Client: Which surface of the target, Mth938-like domain-containing protein, does this nanobody cover?

Target: MRIESYEFGRIVIDGREYRNDVIIFEDHVKGDWWRREGHRLQIEDLDEIVEKKPELLIVGTGYSGLMVVPKNVEDYLNSLGIELKAMDTRKAVDLYNKVSGEKRVIAALHLTC

Starting nanobody: QVQLQESGGGLVQPGGSLRLSCAASGFTFDVAGMSWVRQAPGEGREWVSYISPTPPETYYADSVKGRFTIARDNVKNTLYLLMDSLKSDDTAVYYCAREEYDRHGNGYRSSRMVWGQGTQVTVSS

Predicted complex (target, then binder):
């Protein structure tokens, strides 16, 4: 999987355009990531991701970086052996493209504020 | 029905100022986070500024920090963007945008945006 471009509210992954929040799995993209709250990540939002047991979860916290990843979410993922890296989505895109061929990586990306 | 109508655009010289307005209706304005987003010709959409509902907190793209001010009037249901020290790079259509959370079971889709029709700002040297 390769992210070809990202702008506010729009991402292109392997030639397909997405305009809602996405999860990039190793073999497919979920183009409609639903969360319990728009600006705060919760453990309950991560069920599909933790089922896949990635080595690394990259979280894009939005174009403006406003989505909060609370400490309890970080601690939960660490307890399952999953490394978490959270940053604004532009930086998250860059990191994903750099490391996705080297590790089992999932990216969960918020595309707007 | 949600409606967002931008106004206040126009032609200005570099260094000039403009105030954009966005009249909002069809939703509870004072509980909604609001953004300004712009699009220059041939470019993708660029987020400009965001203001949270209560308590209002303001956020700006680096390209406009110190020059632009977002404000809201919850009595008039109006969003503002005060633009000072305008540059040619600020030439764009400016959109008022509201983040909408569509429901799906007990969850929300947080990336959906409702857009206005836009107002043209042209900064000519």
């Amino acid at each position: 999987m390769r992210i070809e471009s990202y702008e506010f509210g729009r991402i292109v992954i392997d030639g397909r355009e997405y305009r809602n929040d996405v999860i990039i799995f190793e073999d497919h993209v979920k183009g409609d990531w639903w969360r319990r709250e728009g600006h705060r990540l919760q453990i309950e939002d991560l069920d599909e991701i933790v089922e896949k047991k990635p080595e690394l979860l990259i979280v894009g916290t939005g174009y403006s970086g406003l989505m909060v990843v609370p400490k309890n979410v970080e601690d939960y993922l660490n307890s399952l052996g999953i490394e978490l890296k959270a940053m604004d989505t532009r930086k998250a895109v860059d990191l994903y493209n750099k490391v996705s061929g080297e590790k089992r990586v999932i990216a969960a990306l918020h595309l707007t504020c | 029905q949600v409606q967002l109508q931008e106004s206040g655009g126009g032609l200005v010289q570099p260094g000039g100022s403009l105030r954009l307005s966005c009249a909002a209706s069809g939703f509870t304005f004072d509980v909604a986070g609001m953004s300004w987003v712009r699009q220059a010709p041939g470019e993708g959409r660029e987020w400009v500024s965001y203001i949270s509902p209560t308590p209002p907190e303001t956020y700006y793209a680096d390209s406009v920090k110190g020059r632009f001010t977002i404000a809201r009037d919850n009595v008039k249901n109006t969003l503002y963007l005060l633009m000072d020290s305008l540059k040619s790079d600020d030439t764009a259509v400016y959109y008022c945008a509201r983040e909408e959370y569509d429901r799906h079971g007990n969850g929300y889709r947080s990336s959906r945006m409702v857009w206005g029709q836009g107002t043209q700002v042209t900064v000519s040297s």

Consultant: Mostly loops. The binder's framework covers target Phe8, CDR2 lies against target Leu66 and Cys113, and CDR3 reaches target Asp21, Trp34 and Arg35. Numbering is sequential along each chain, not an antibody scheme. Structures and outcomes alike are computed, with a predicted interface score rather than an experiment deciding each comparison.

Client: The starting binder is our template, the best design so far. Its Ser111 hydrogen-bonds to target Asp21, Gly107 grazes target Arg35, and Asp30 has no steady partner. What does D30N+G107S+S111G do?

Consultant: It scores about level, so the template stays. Gly111 bonds to Asp21 through its backbone, perhaps replacing the lost hydroxyl; Asn30 and Ser107 make no lasting contact.

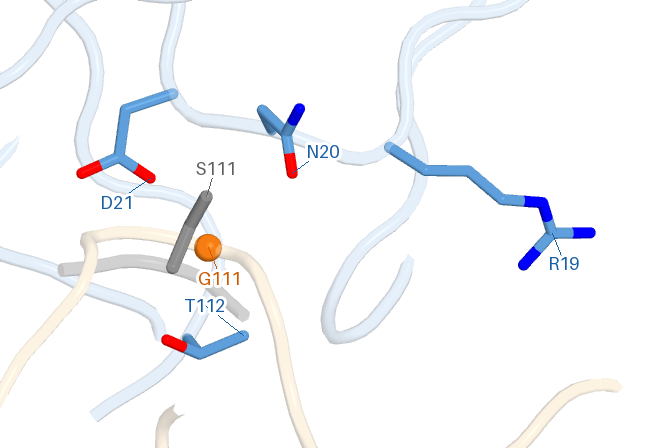
S111G near target Asp21, with the old side chain gray, the new residue orange and target residues blue. In every panel, a dashed line is a polar contact in that particular model; the discussion ignores those that don't recur across predictions.

Client: Binder Tyr50 and Tyr59 rest on target Leu66, Tyr50 also on Cys113. What about Y50P+Y59V+S111E?

Consultant: That scores far below the template, with no reliable placement. Losing both rings may uncover Leu66, and glutamate may repel Asp21.

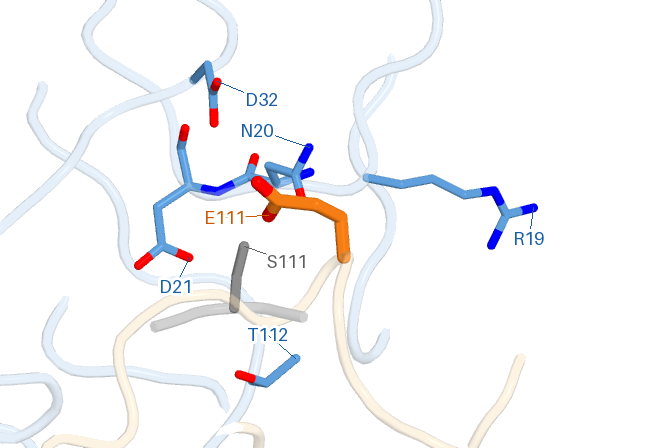
S111E overlaid on the template's pose, near target Asp21 and Asp32.

Client: Binder Glu99 skims target His39, Thr112 and Cys113. How does Y50S+E99I+S111L fare?

Consultant: It is far inferior by the score, and its pose is uncertain. Removing a ring while making two polar positions greasy may suit this surface poorly.

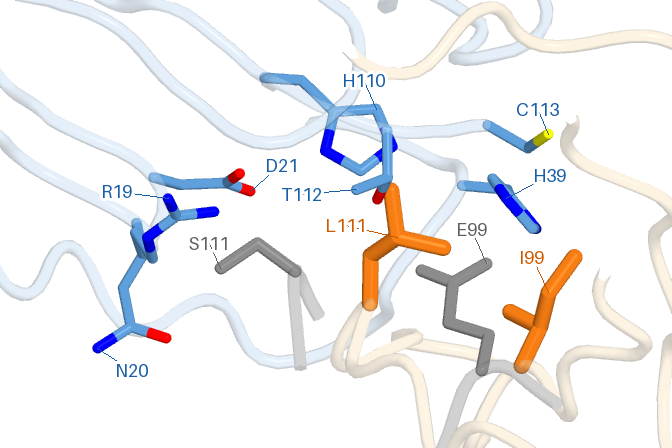
E99I and S111L overlaid on the template's pose, near target Asp21 and His39.

Client: And E99R+R109S+S110G? Binder Arg109 leans on target Trp34, and Ser110 brushes target Asp21 and Thr112.

Consultant: It scores far below, without a dependable structure. The charge reversal at 99 is a suspect, but is not isolated here.

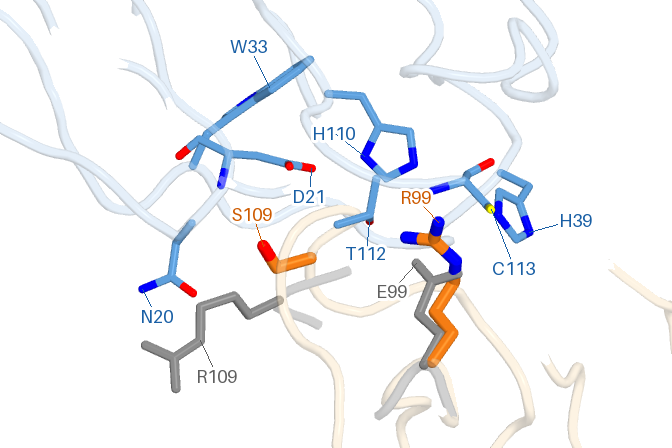
E99R and R109S overlaid on the template's pose, near target Asp21, Trp33 and His39.

Client: What of Y50T+S110N+S111R, at positions facing target Leu66 and Asp21?

Consultant: Far inferior by the score, with contacts too uncertain to read. Threonine may cover less than tyrosine, and arginine may crowd the Asp21 loop despite its complementary charge.

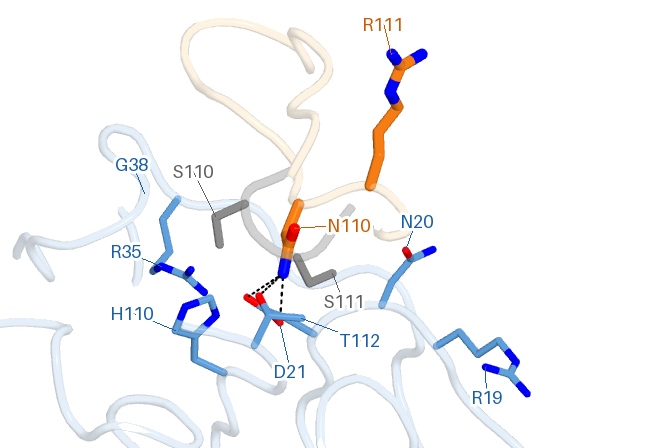
S110N and S111R near target Asn20 and Asp21.

Client: Does E99M alone matter, given glutamate's light contacts?

Consultant: It scores below the template and has no clear pose. Methionine is similar in length, suggesting the carboxylate itself is useful.

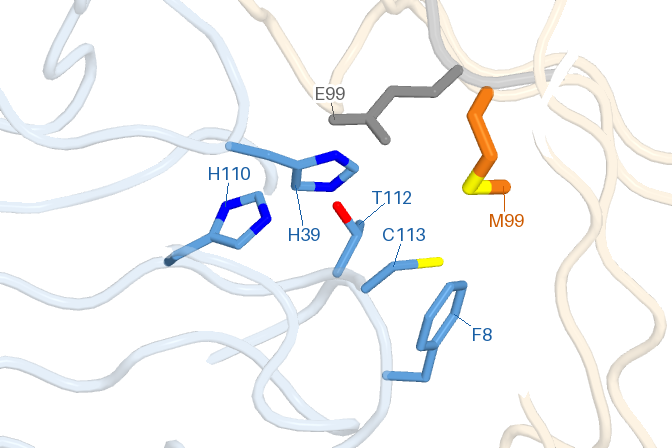
E99M near target His39, Thr112 and Cys113.

Client: Y50R+R109D+S110D puts new charges at positions touching target Leu66, Trp34 and Asp21. The result?

Consultant: It scores far below and cannot be placed reliably. The aspartates may repel target Asp21 and Asp32, and arginine may suit Leu66 poorly.

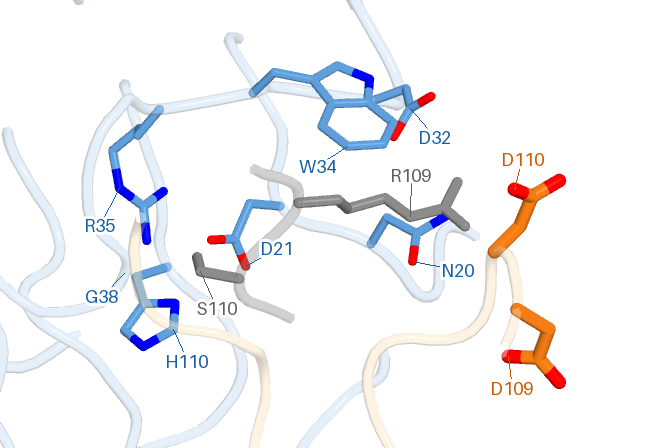
R109D and S110D overlaid on the template's pose, near target Asp21, Asp32 and Trp34.

Client: Binder His104 sits against target Trp34. How about H104S+G107Y+S111G?

Consultant: About even, so the template stays. Tyr107 meets target Gly38, while Ser104 leaves Trp34 and Gly111 only grazes target Asn20. Gains and losses may cancel.

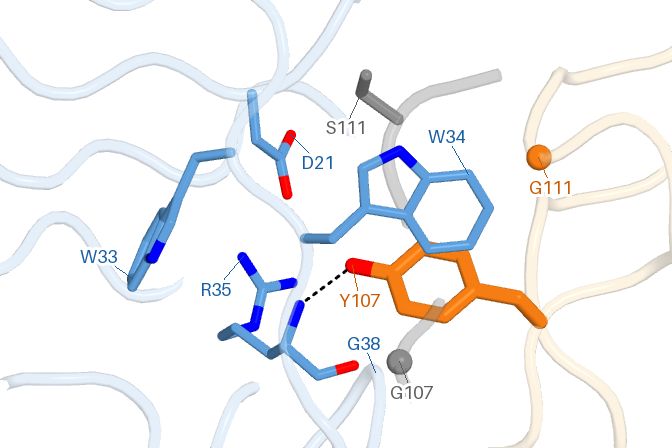
G107Y and S111G near target Asp21 and Gly38, with the template overlaid on the new pose.

Client: Y50S+R103L+R109N changes two packing residues and binder Arg103, which has no steady partner. What happens?

Consultant: It is inferior by the score, its pose unresolved. Lost packing at 50 or 109 could be responsible.

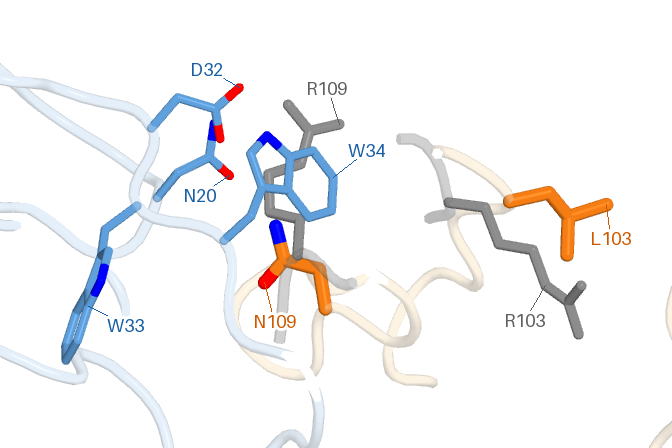
R109N and R103L near target Asp32 and Trp34.

Client: And H104R+R109S+S110G, replacing two side chains that lie on target Trp34?

Consultant: This scores above the template and replaces it. The pose shifts: Ser109 and Gly110 merely brush Trp34, and Arg104 has no stable contact. These contacts don't explain the gain.

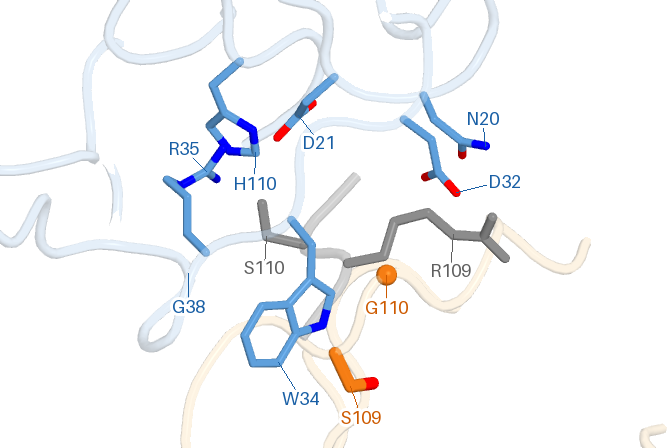
R109S and S110G near target Asp21, Asp32 and Trp34.

Client: Binder Asn106 touches nothing steadily. What does N106D do?

Consultant: It scores about level and is not kept. Asp106 also lacks a partner, probably why the charge matters little.

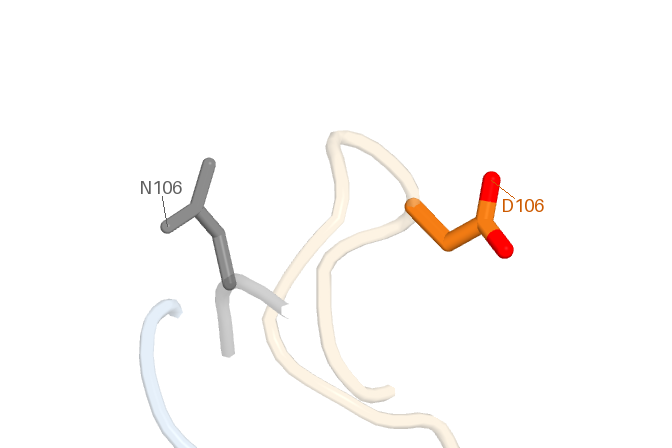
N106D, with the template overlaid on the new pose and no target residue close enough to draw.

Client: Binder Glu99 now hydrogen-bonds to target Thr112 and the Cys113 backbone. What about E99K?

Consultant: Far inferior by the score, with no trustworthy pose. Lysine cannot accept hydrogen bonds as glutamate does; together with methionine's result, this suggests the site prefers a carboxylate.

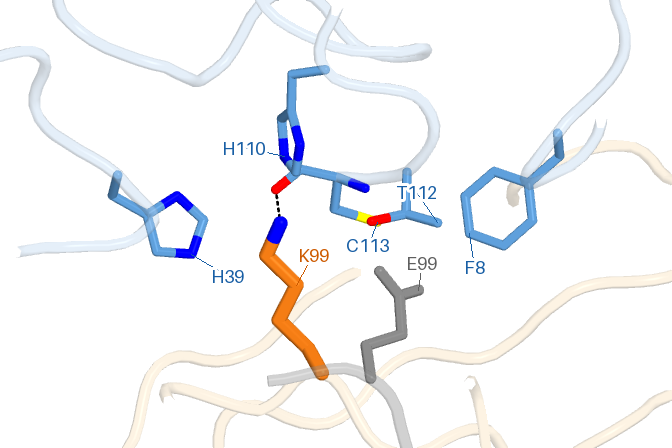
E99K near target His39, Thr112 and Cys113.

Client: Binder Asp102 lacks a steady partner, Gly107 skims target Arg35 and Arg36, and Gly110 skims target Trp34. How does D102I+G107Y+G110Y fare?

Consultant: It is superior by the score and becomes the template. In a shifted pose, Ile102 meets Trp34, and Tyr107 lies along Trp34, Arg35 and Arg36. Tyr110 covers target Glu37 and Gly38, hydrogen-bonding to the latter's backbone. Larger side chains probably bury more of this loop, though no mutation earns the credit alone.

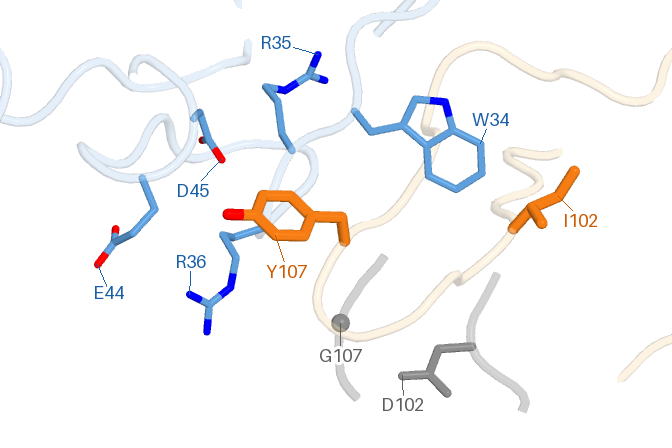
G107Y and D102I near target Trp34, Arg35 and Arg36, with the previous template overlaid on the new pose.

Client: E99R+Y107R+Y110G replaces both those tyrosines and Glu99, now only grazing target His39 and Cys113. The outcome?

Consultant: It scores far below, with no reliable placement. Lost aromatic packing, the charge reversal and repulsion from the target's arginines could all contribute.

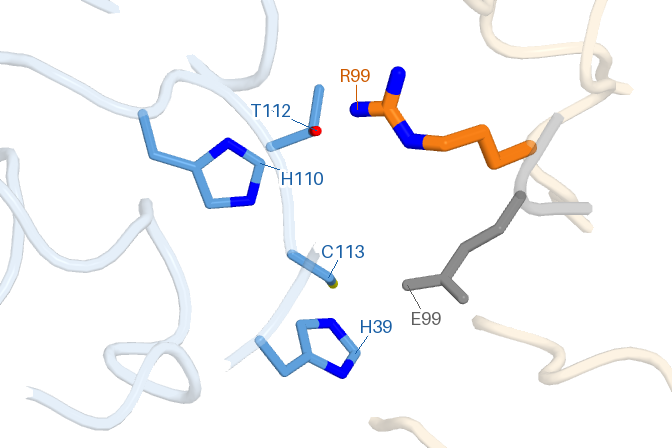
E99R overlaid on the template's pose, near target His39 and Cys113.

Client: What about S111G alone? Ser111 now touches target Asn20 and hydrogen-bonds to Asp21's side chain and backbone.

Consultant: It scores far above the template and is carried forward. Gly111 makes only light contact, but binder Tyr110 gains a backbone-to-backbone bond with Asp21 and packs against target Arg35, while binder Ser109 settles on target Asp32. Glycine may let these neighbours seat closer. The level steps containing S111G had different neighbours, so context probably matters.

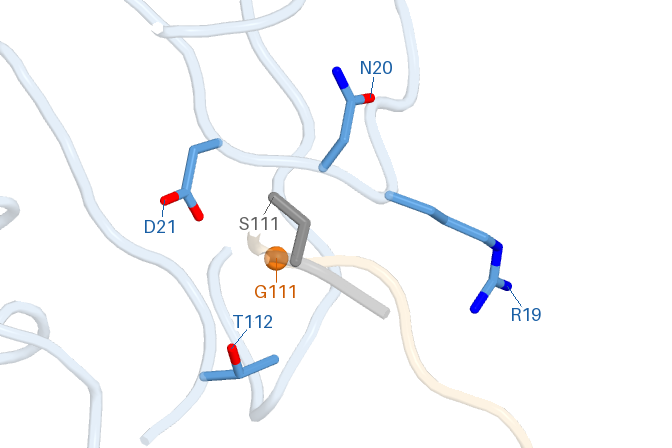
S111G near target Arg19, Asn20, Asp21 and Thr112.

Client: Y107Q+Y110R+G111K changes that glycine, Tyr110 and Tyr107, which now also reaches target Glu44. How does it compare?

Consultant: Far inferior by the score. Arg110 forms a salt bridge with target Asp32 and Lys111 bonds to the target Cys113 backbone, but Gln107 only skims Arg35 and Arg36. The new polar contacts apparently cannot replace the tyrosines' fit.

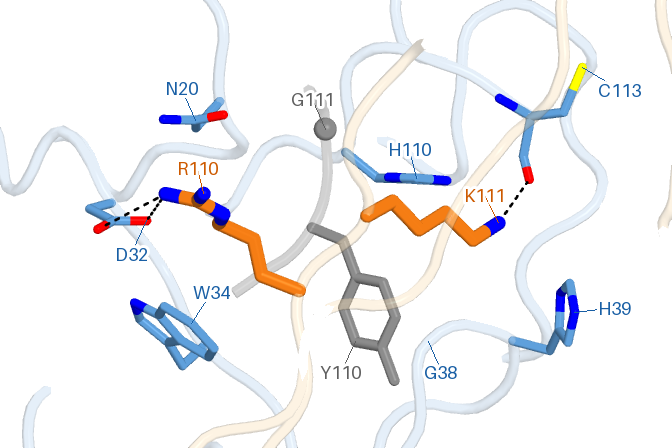
Y110R and G111K near target Asp32, Gly38 and Cys113.

Client: Binder Tyr108 pairs backbones with target Arg35, and Ser109 hydrogen-bonds to target Asp32. What of Y107F+Y108H+S109N?

Consultant: It scores far below. Phe107 keeps tyrosine's packing and His108 the backbone pairing, but Asp32 loses both that hydrogen bond and its salt bridge with binder Arg112. Those losses may be the cause, though the mutations are not separated.

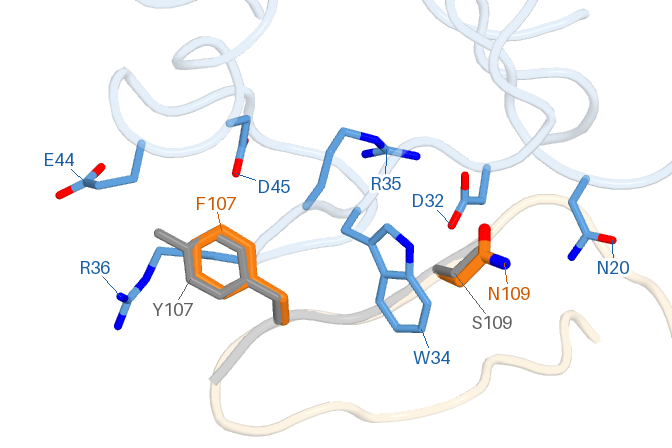
Y107F and S109N near target Asp32, Trp34 and Glu44.

Client: And I102Y, where isoleucine rests on target Trp34?

Consultant: Inferior by the score. Tyr102 hardly reaches Trp34, and binder Ser109 loses its packing against target Asp32. A compact, branched side chain seems to fit better.

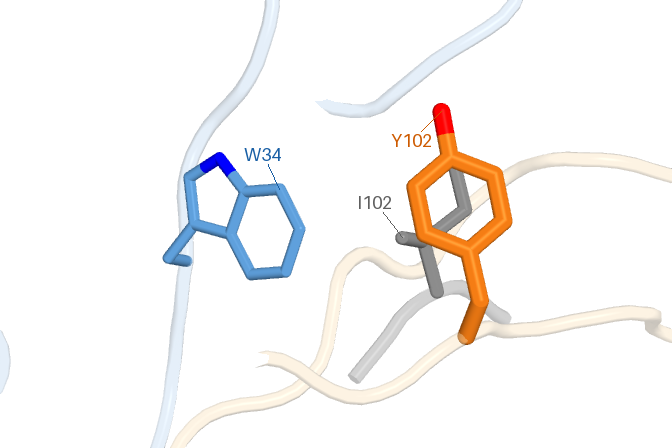
I102Y beside target Trp34.

Client: Which design is best overall?

Consultant: The template carrying D102I+H104R+G107Y+R109S+S110Y+S111G, which scores far above the start and has a confidently predicted interface.

Final nanobody: QVQLQESGGGLVQPGGSLRLSCAASGFTFDVAGMSWVRQAPGEGREWVSYISPTPPETYYADSVKGRFTIARDNVKNTLYLLMDSLKSDDTAVYYCAREEYIRRGNYYSYGRMVWGQGTQVTVSS

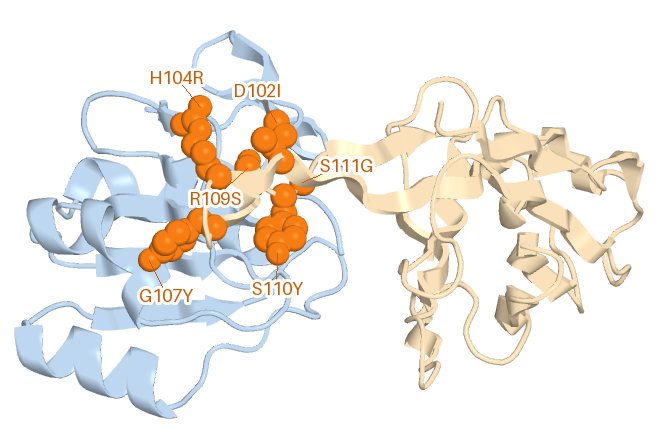
The final complex, target pale blue and binder pale orange, with side chains that differ from the start as orange spheres.

Client: What does this target want from a binder?

Consultant: The predictions favor hydrophobic cover for target Phe8, from binder Val37, Trp47, Met113 and Trp115, and for target Leu66, from binder Tyr50 and Tyr59, although none is varied alone.

In CDR3, they favor glutamate at 99 bonding to target Thr112, isoleucine at 102 against target Trp34, and tyrosines at 107 and 110 along the target loop from Trp34 to Gly38. Small residues complete the fit: serine at 109, joining binder Arg112 at target Asp32, and glycine at 111, apparently letting the neighbouring backbone pair with target Asp21.

They disfavor methionine or positive charge at 99 and tyrosine at 102. On the weaker evidence of combined mutations, they also disfavor replacing Tyr50, removing the tyrosines at 107 and 110, or putting bulk at 111.